# Mutating an antibody Fv against a bacterial YciI family protein

The target is a bacterial YciI family protein: MFILISEYLKPVDEVDRFYAQHAAFLAKHYGSGRVLGSGRRNPPSGGIILAKGESRREIEEIFREDPFVMNDCARYSIFEFNPNPPPRRQPQLDDWLNAPVSGDEGGQSKGANDGDR

The starting Fv, with its heavy (H:) and light (L:) chains each numbered sequentially, is: VH: QVQLVQSGAEVKKPGASVKVSCRASGYDIILFVTSWVRQAPGQGLEWMGWIMPVFGRTDYSQKLQGRVTMTTDTSTNTVYMELRTLQSDDTAVYYCARSRMSAHNPSGGYGFDVWGQGTTVTVSS VL: DVVMTQSPLSLPVTLGQPASISCRSSQSLLNDYGYTYLNWFQQGPGQSPRRLIYKASNRSSGVPDRFSGSGSGTDFTLKISRVEAEDVGVYYCMQNLQDPFTFGGGTKVEIK

Predicted complex (target, then binder):
Amino acid sequence: MFILISEYLKPVDEVDRFYAQHAAFLAKHYGSGRVLGSGRRNPPSGGIILAKGESRREIEEIFREDPFVMNDCARYSIFEFNPNPPPRRQPQLDDWLNAPVSGDEGGQSKGANDGDR
Amino acid sequence: QVQLVQSGAEVKKPGASVKVSCRASGYDIILFVTSWVRQAPGQGLEWMGWIMPVFGRTDYSQKLQGRVTMTTDTSTNTVYMELRTLQSDDTAVYYCARSRMSAHNPSGGYGFDVWGQGTTVTVSS
Amino acid sequence: DVVMTQSPLSLPVTLGQPASISCRSSQSLLNDYGYTYLNWFQQGPGQSPRRLIYKASNRSSGVPDRFSGSGSGTDFTLKISRVEAEDVGVYYCMQNLQDPFTFGGGTKVEIK
């Protein structure tokens, strides 16, 4: 399991030029099951993403395609960790971890998506 | 050359439905939030709701919940607003308006930078 | 819902003189990240609204520099430094911090 922590490299108004493209990138990886969750850092200096993958290299390759990275708006620090076994982990985490990542199936965002609230 | 062009005026009976189209040119509707705002004759502006296509999300004003639906057609770059069970107090000019998304407030970060020309909907018996 | 209150409701102005419009919100429009979600629009007779100001003080592209927005928290002001004939119409403030987005009642600006 991976935690990706981003730092903004530009002022927010410059980063926002690419936010919709970044959101579309995340929506694709939410749809495939790659990303469990994401959010803004507090104080606002970037974001945090929770993702699954087979290796650090796989995660690095995927997130190199983030429009924020491609446009020099942000960079990621990537931390891999092994979740504790039950009962020190919620069953919903196991459901997500054990589900296969579906291929790049041309993801659709739907109103019932588990995205941000 | 960014613009929003809406469908023409409509006259409806109480109880009917209306579907107003809002066609965008110069940008991709998937990458923006589109809101609908109405203005009754001689009155101020009233927000009806928004659609955020990149997340597949909508939010509607509670006053209109259950009567309004917003959809998109990406092949024609068009947003639709349907208002059902029309009443006489739904008589208004209906505007579509776009907003840029923001990392710090995705639906409302920049206000409505482009507006459609408006569509007059008249509900009369 | 956030209530937006504008004053005055009607504002007769003299060409070349300054004008000022007030907007007050029932709660702070400042988010946890320091951004203020207050907007100003102008609607000419028979026209669609157009955005003048976003995030309280940012002038939209193509809006003359005689327009300026200020304020924070709950109290906001739109100023026109030198009124011109094209400035007639109804001015609205709007909050977009939270749904439902809400507008002020409008201020009608007329040349004396």

All structures and binding effects here are computed rather than measured, and may be mistaken.

## 1. H:R100N

H:Arg100, in CDR-H3, only grazes target Asp13, Asp16 and Arg17. Is H:R100N predicted to gain affinity? No, predicted affinity is about unchanged, and the starting design remains the incumbent. Asparagine makes no lasting contact, so the arginine's charge apparently contributes little despite the nearby aspartates.

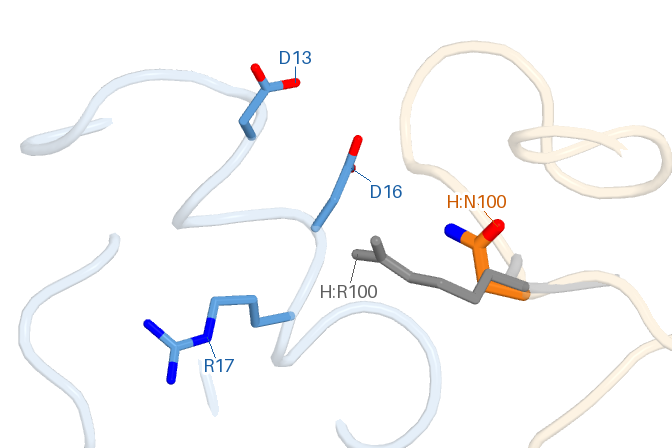
H:R100N, with the old side chain in gray, the new one in orange, and target Asp13, Asp16 and Arg17 in blue. Throughout, dashed lines are the polar contacts of just the one model drawn; only those that persist from model to model count as bonds in the text.

## 2. H:S99T

H:Ser99, also in CDR-H3, has no stable contact with the target. Is H:S99T better, worse or the same for predicted binding? Better, and it becomes the incumbent. Threonine makes no stable contact either, so the interface does not explain the gain. Its extra methyl group may help support the loop.

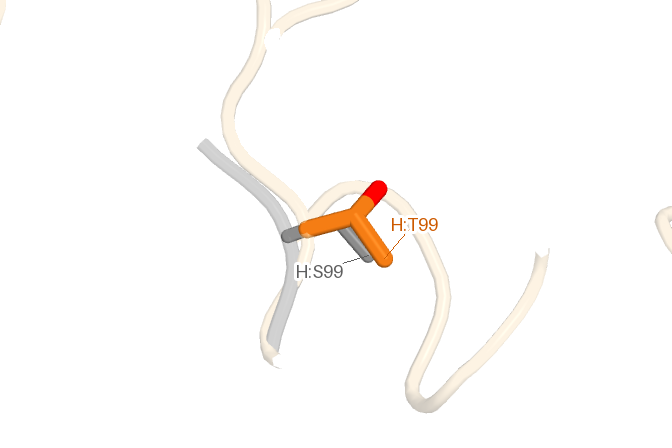
H:S99T, with no target residue near enough to draw.

## 3. H:A103S and H:P106G

In CDR-H3, H:Ala103 forms a backbone hydrogen bond with target Asp16, and both it and H:Pro106 rest against target Tyr19. If the budget covers only predicted improvements, does H:A103S with H:P106G qualify? It does not; predicted binding falls sharply, and the incumbent stays. No reliable bound pose emerges. Trading rigid proline for glycine may loosen the loop, but the serine could also be responsible.

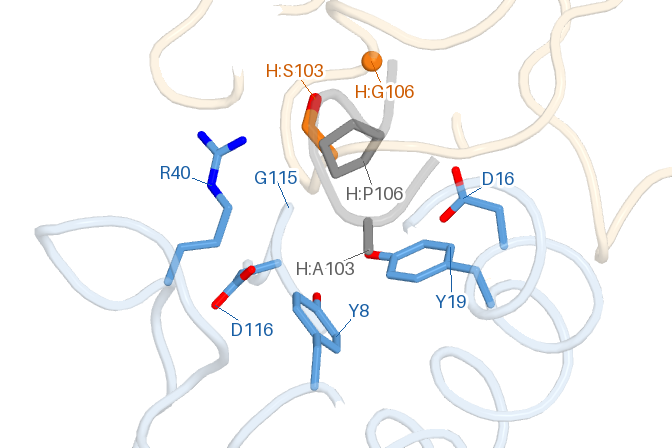
H:A103S and H:P106G laid onto the earlier pose, near target Tyr8, Asp16, Tyr19 and Arg40.

## 4. H:V54A

H:Val54, in CDR-H2, lies against Ala23 and Ala24 on a target helix. Does H:V54A reduce predicted binding? Yes, so valine stays. Alanine merely brushes target Ala23, and the pose shifts. H:Phe55 gains contact with target Tyr19, while target Asp13 loses its hydrogen bond to H:Tyr110 and its salt bridge to L:Lys55. Because the target's alanines project so little, the binder probably needs valine's reach to meet them.

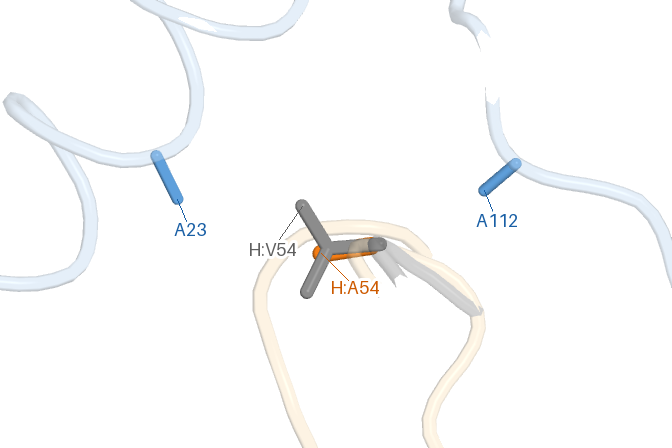
H:V54A near target Ala23 and Ala112, with the old binder laid onto the new pose.

## 5. H:S102N and H:N105D

In CDR-H3, H:Ser102 hydrogen-bonds to target Asp16, and H:Asn105 lightly touches target Arg40. Is H:S102N with H:N105D expected to harm binding? Yes, severely, and neither is kept. The variant cannot be placed on the target with confidence. An aspartate near an arginine looks attractive, but any benefit seems outweighed, perhaps by a disturbed fit around target Asp16.

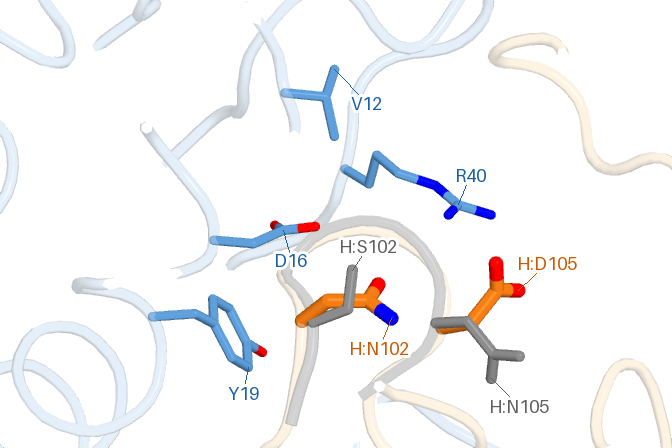
H:S102N and H:N105D with target Val12, Asp16, Tyr19 and Arg40.

## 6. H:F55R and L:Y33H

H:Phe55, in CDR-H2, contacts target Ala23, Ala27 and Asp114, while L:Tyr33, in CDR-L1, leans on target Arg40 and Pro44. Does H:F55R with L:Y33H raise predicted affinity? No, it lowers it greatly, and the incumbent stands. No dependable pose is found. Arginine may be too polar for the alanine patch, and histidine offers less surface than tyrosine, though the two effects cannot be separated.

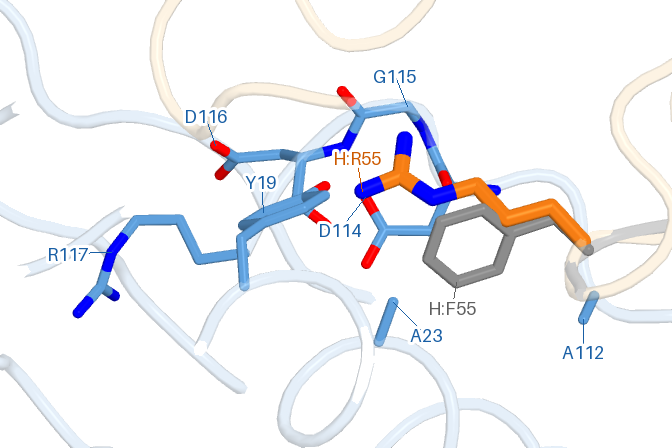
H:F55R laid onto the earlier pose, near target Tyr19, Ala23 and Asp114.

## 7. H:R100M and H:A103I

H:Arg100 now has no persistent target contact, while H:Ala103 touches target Tyr19 and makes its backbone bond with Asp16. Is H:R100M with H:A103I predicted to bind better than the incumbent, worse or the same? Better, and both are carried forward.

H:Ile103 contacts target Tyr8, Tyr19, Arg40 and Phe68, with backbone hydrogen bonds to Asp16 and Arg40. H:Met100 makes no firm contact, and H:Leu31 gains one with target Gln21. Filling an aromatic hollow is a tempting explanation, but the change at H:100 could matter as much.

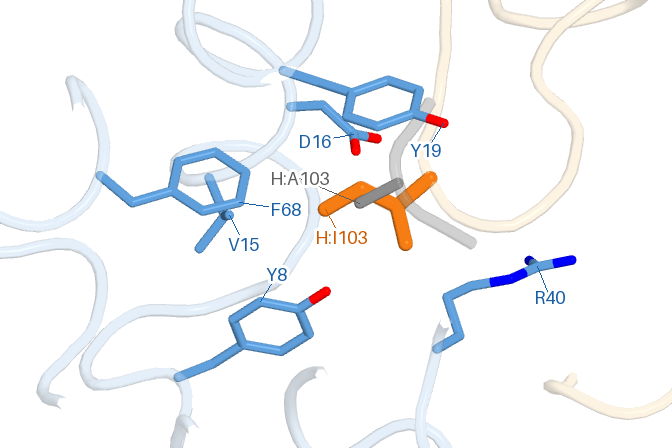
H:A103I among target Tyr8, Asp16, Tyr19, Arg40 and Phe68.

## 8. H:S102N

H:Ser102 still hydrogen-bonds to target Asp16. Does H:S102N alone earn a place in a budget reserved for predicted gains? It does not; computed binding drops steeply, and serine stays. No credible pose remains, so this mutation may have been enough to cause the loss in trial 5. Asparagine can form hydrogen bonds too, but its larger amide probably does not fit where the short hydroxyl does.

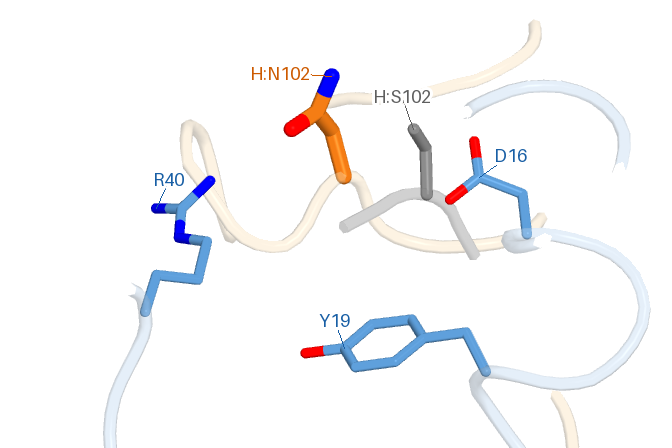
H:S102N laid onto the earlier pose, beside target Asp16, Tyr19 and Arg40.

## 9. H:L31Y and H:I103E

H:Leu31, in CDR-H1, touches target Ala20 and Gln21, and H:Ile103 sits among target Tyr8, Tyr19, Arg40 and Phe68. Does H:L31Y with H:I103E reduce predicted binding? No, it roughly holds, and the incumbent is retained.

Tyrosine keeps leucine's partners. Glutamate contacts target Tyr19 and Arg40, forming a salt bridge with that arginine and a hydrogen bond to its backbone. The pose shifts, however: H:Val54 leaves target Ala23 and Ala24, and H:Ser102 loses its bond to target Asp16. The gains and losses plausibly cancel.

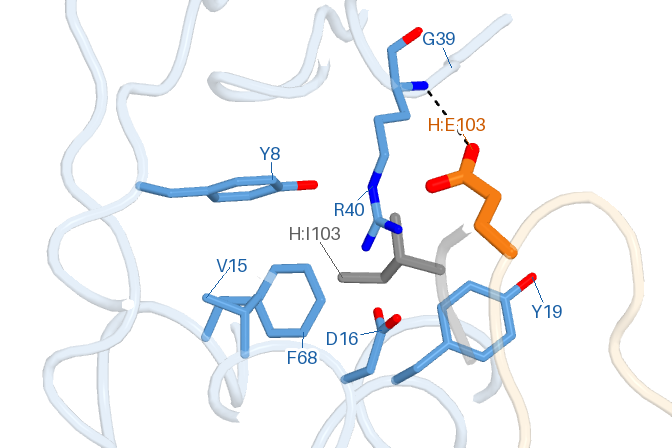
H:I103E among target Tyr8, Asp16, Tyr19, Arg40 and Phe68.

## 10. H:V54I and H:S102Y

H:Val54 covers target Ala23 and Ala24, and H:Ser102 bonds to target Asp16. Is H:V54I with H:S102Y likely to be harmful? Yes, the predicted loss is large, and both are dropped. The pose is too uncertain to read contacts from. Since asparagine is already poorly tolerated at H:102, bulky tyrosine is the likelier cause, though isoleucine is not tested alone.

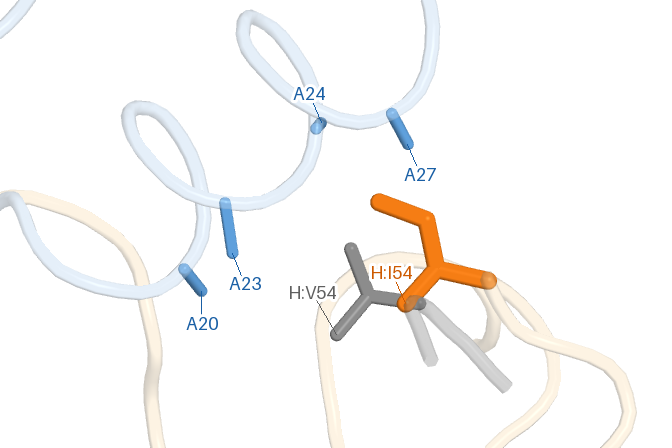
H:V54I laid onto the earlier pose, facing target Ala20, Ala23, Ala24 and Ala27.

## 11. H:V54L and H:H104M

H:Val54 meets the same two alanines, while H:His104, in CDR-H3, touches target Val12 and Pro44. Is H:V54L with H:H104M a predicted gain in affinity? No, it is a large loss, leaving the incumbent in place. No convincing pose is obtained. Leucine might crowd the helix, or flexible methionine might be a poor substitute for histidine's flat, polar ring.

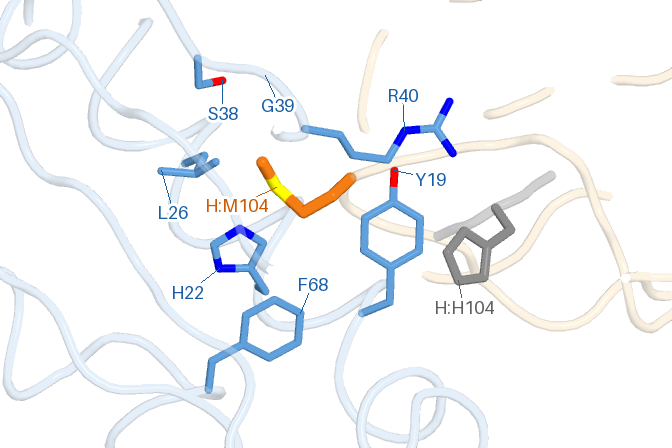
H:H104M laid onto the earlier pose, with target Tyr19, His22, Arg40 and Phe68.

## 12. H:F55L and L:D99S

H:Phe55 now rests on target Tyr19 and Ala23, while L:Asp99, in CDR-L3, has no regular target partner. Is predicted binding better, worse or the same with H:F55L and L:D99S? Better, and the pair joins the incumbent.

Leucine keeps only target Ala23, and serine makes no lasting contact. L:Tyr33 gains a hydrogen bond to target Arg40, while H:Val54 loses target Ala23 and H:His104 loosens from target Val12 and Pro44. These mixed changes do not clearly explain the gain or assign it to either mutation.

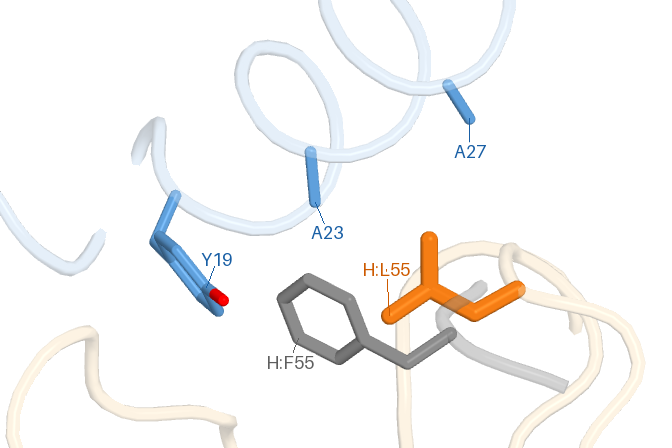
H:F55L beside target Tyr19, Ala23 and Ala27.

## 13. H:H104K and H:P106K

H:His104 now just skims target Val12, Arg40 and Pro44, and H:Pro106 lies against target Tyr19. With funds only for predicted improvements, does H:H104K with H:P106K qualify? It does not; modelled binding falls a long way, and neither is kept. There is no trustworthy pose. The lysines may be repelled by target Arg40, and removing proline may also unsettle the loop.

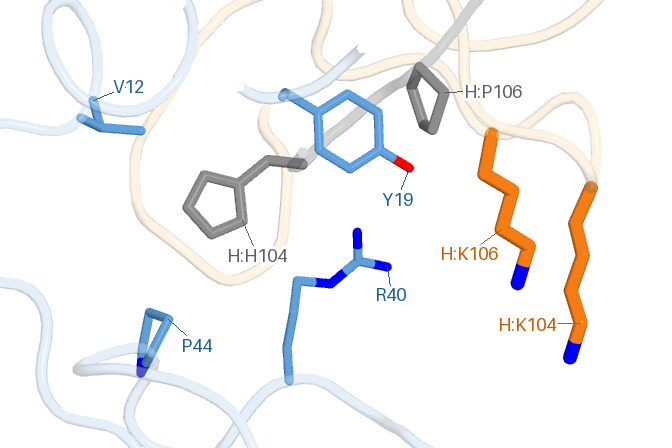
H:H104K and H:P106K laid onto the earlier pose, near target Val12, Tyr19, Arg40 and Pro44.

## 14. H:I103A

H:Ile103 contacts target Tyr19, Arg40 and Phe68, with backbone hydrogen bonds to Asp16 and Arg40. Does H:I103A, which restores the original residue, reduce predicted binding? No, it increases it, giving a new incumbent.

Alanine still touches target Tyr19 and Arg40 and keeps the Asp16 bond. H:His104 gains target Tyr8 and Val12, and H:Val54 gains target Ala20, although L:Tyr35 loses target Val12. The smaller residue may let the neighbouring histidine settle in. This hints that H:R100M drove the gain in trial 7, though the background has since changed.

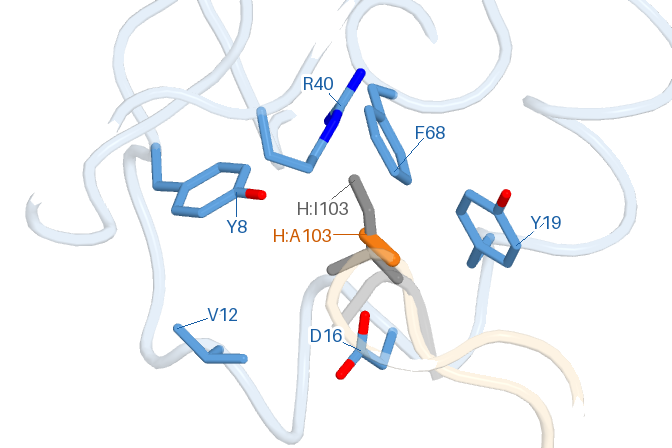
H:I103A among target Tyr8, Val12, Asp16, Tyr19, Arg40 and Phe68.

## 15. H:S102G and H:P106G

H:Ser102 bonds to target Asp16, and H:Pro106 sits on target Tyr19. Is H:S102G with H:P106G expected to hurt binding? Yes, greatly, so the incumbent stays. The model settles on no clear pose. The glycines remove both a hydroxyl and a ring, and probably leave the loop too flexible.

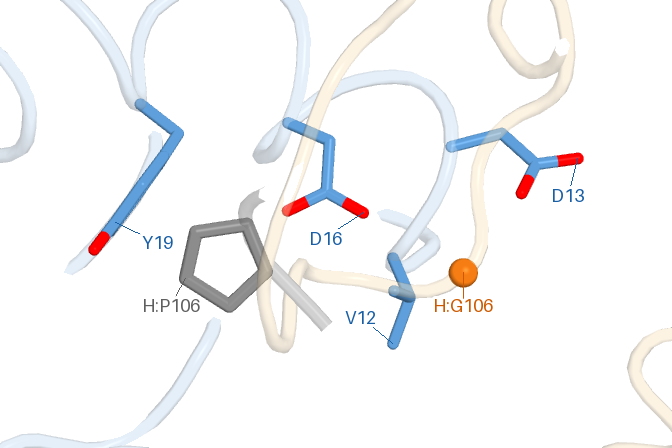
H:P106G laid onto the earlier pose, near target Val12, Asp13, Asp16 and Tyr19.

## 16. H:Y110V and L:K55H

H:Tyr110, in CDR-H3, lies against target Asp13 and Asp16 and hydrogen-bonds to the latter. L:Lys55, in CDR-L2, now has no stable target contact. Does H:Y110V with L:K55H improve predicted affinity? No, it reduces it sharply, and neither is adopted.

Neither new residue holds a target contact. H:Val54, H:Met100 and H:Ser102 also lose target Ala20, Arg17 and Asp16, respectively. Losing tyrosine's reach and hydroxyl is the likelier cause, though it is not isolated.

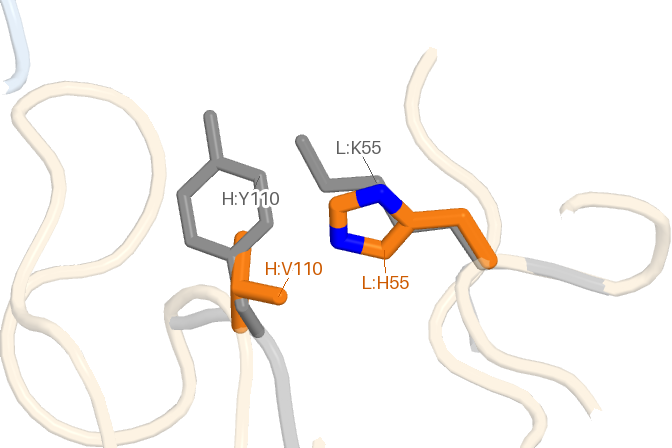
H:Y110V and L:K55H, with the old binder laid onto the new pose and no target residue near enough to draw.

## The resulting design and what the target favors

The best design comes from trial 14: VH: QVQLVQSGAEVKKPGASVKVSCRASGYDIILFVTSWVRQAPGQGLEWMGWIMPVLGRTDYSQKLQGRVTMTTDTSTNTVYMELRTLQSDDTAVYYCARTMMSAHNPSGGYGFDVWGQGTTVTVSS VL: DVVMTQSPLSLPVTLGQPASISCRSSQSLLNDYGYTYLNWFQQGPGQSPRRLIYKASNRSSGVPDRFSGSGSGTDFTLKISRVEAEDVGVYYCMQNLQSPFTFGGGTKVEIK

It carries H:F55L, H:S99T, H:R100M and L:D99S, and is predicted to bind far better than the start, with a confidently modelled interface.

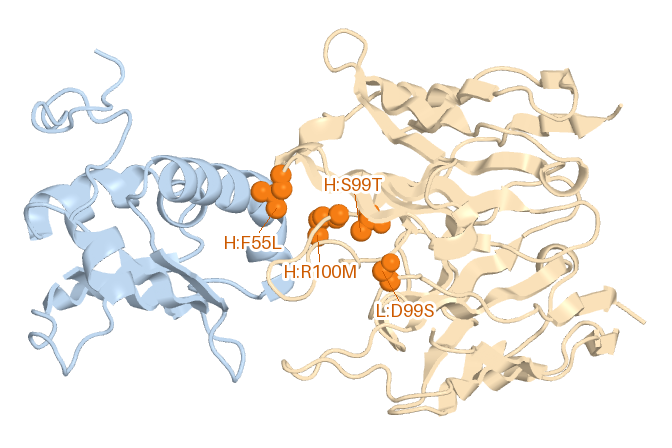
The final complex, with the target pale blue, the binder pale orange and side chains that differ from the start as orange spheres.

The predictions favor a CDR-H3 fitted closely around target Asp16, Tyr19 and Arg40. Small H:Ser102 and aromatic H:Tyr110 hydrogen-bond to the aspartate, while nonpolar H:Met101, H:Ala103 and H:Pro106 meet the tyrosine. Alanine is preferred to isoleucine at H:103, beside an H:His104 ring that bonds to target Tyr8. Threonine is favored at H:99 without directly engaging the target.

Along the target helix, the predictions favor medium-sized nonpolar side chains: H:Leu31, H:Val54 and H:Leu55 over the alanine-rich face, and H:Met100 against target Arg17. Aromatic L:Tyr33 and L:Tyr35 cover the target loop around Pro44.

The clearest changes to avoid are asparagine at H:102 and alanine at H:54. Paired mutations also argue, less directly, against glycines or lysines in the middle of CDR-H3, arginine at H:55, and giving up the tyrosines at H:110 and L:33.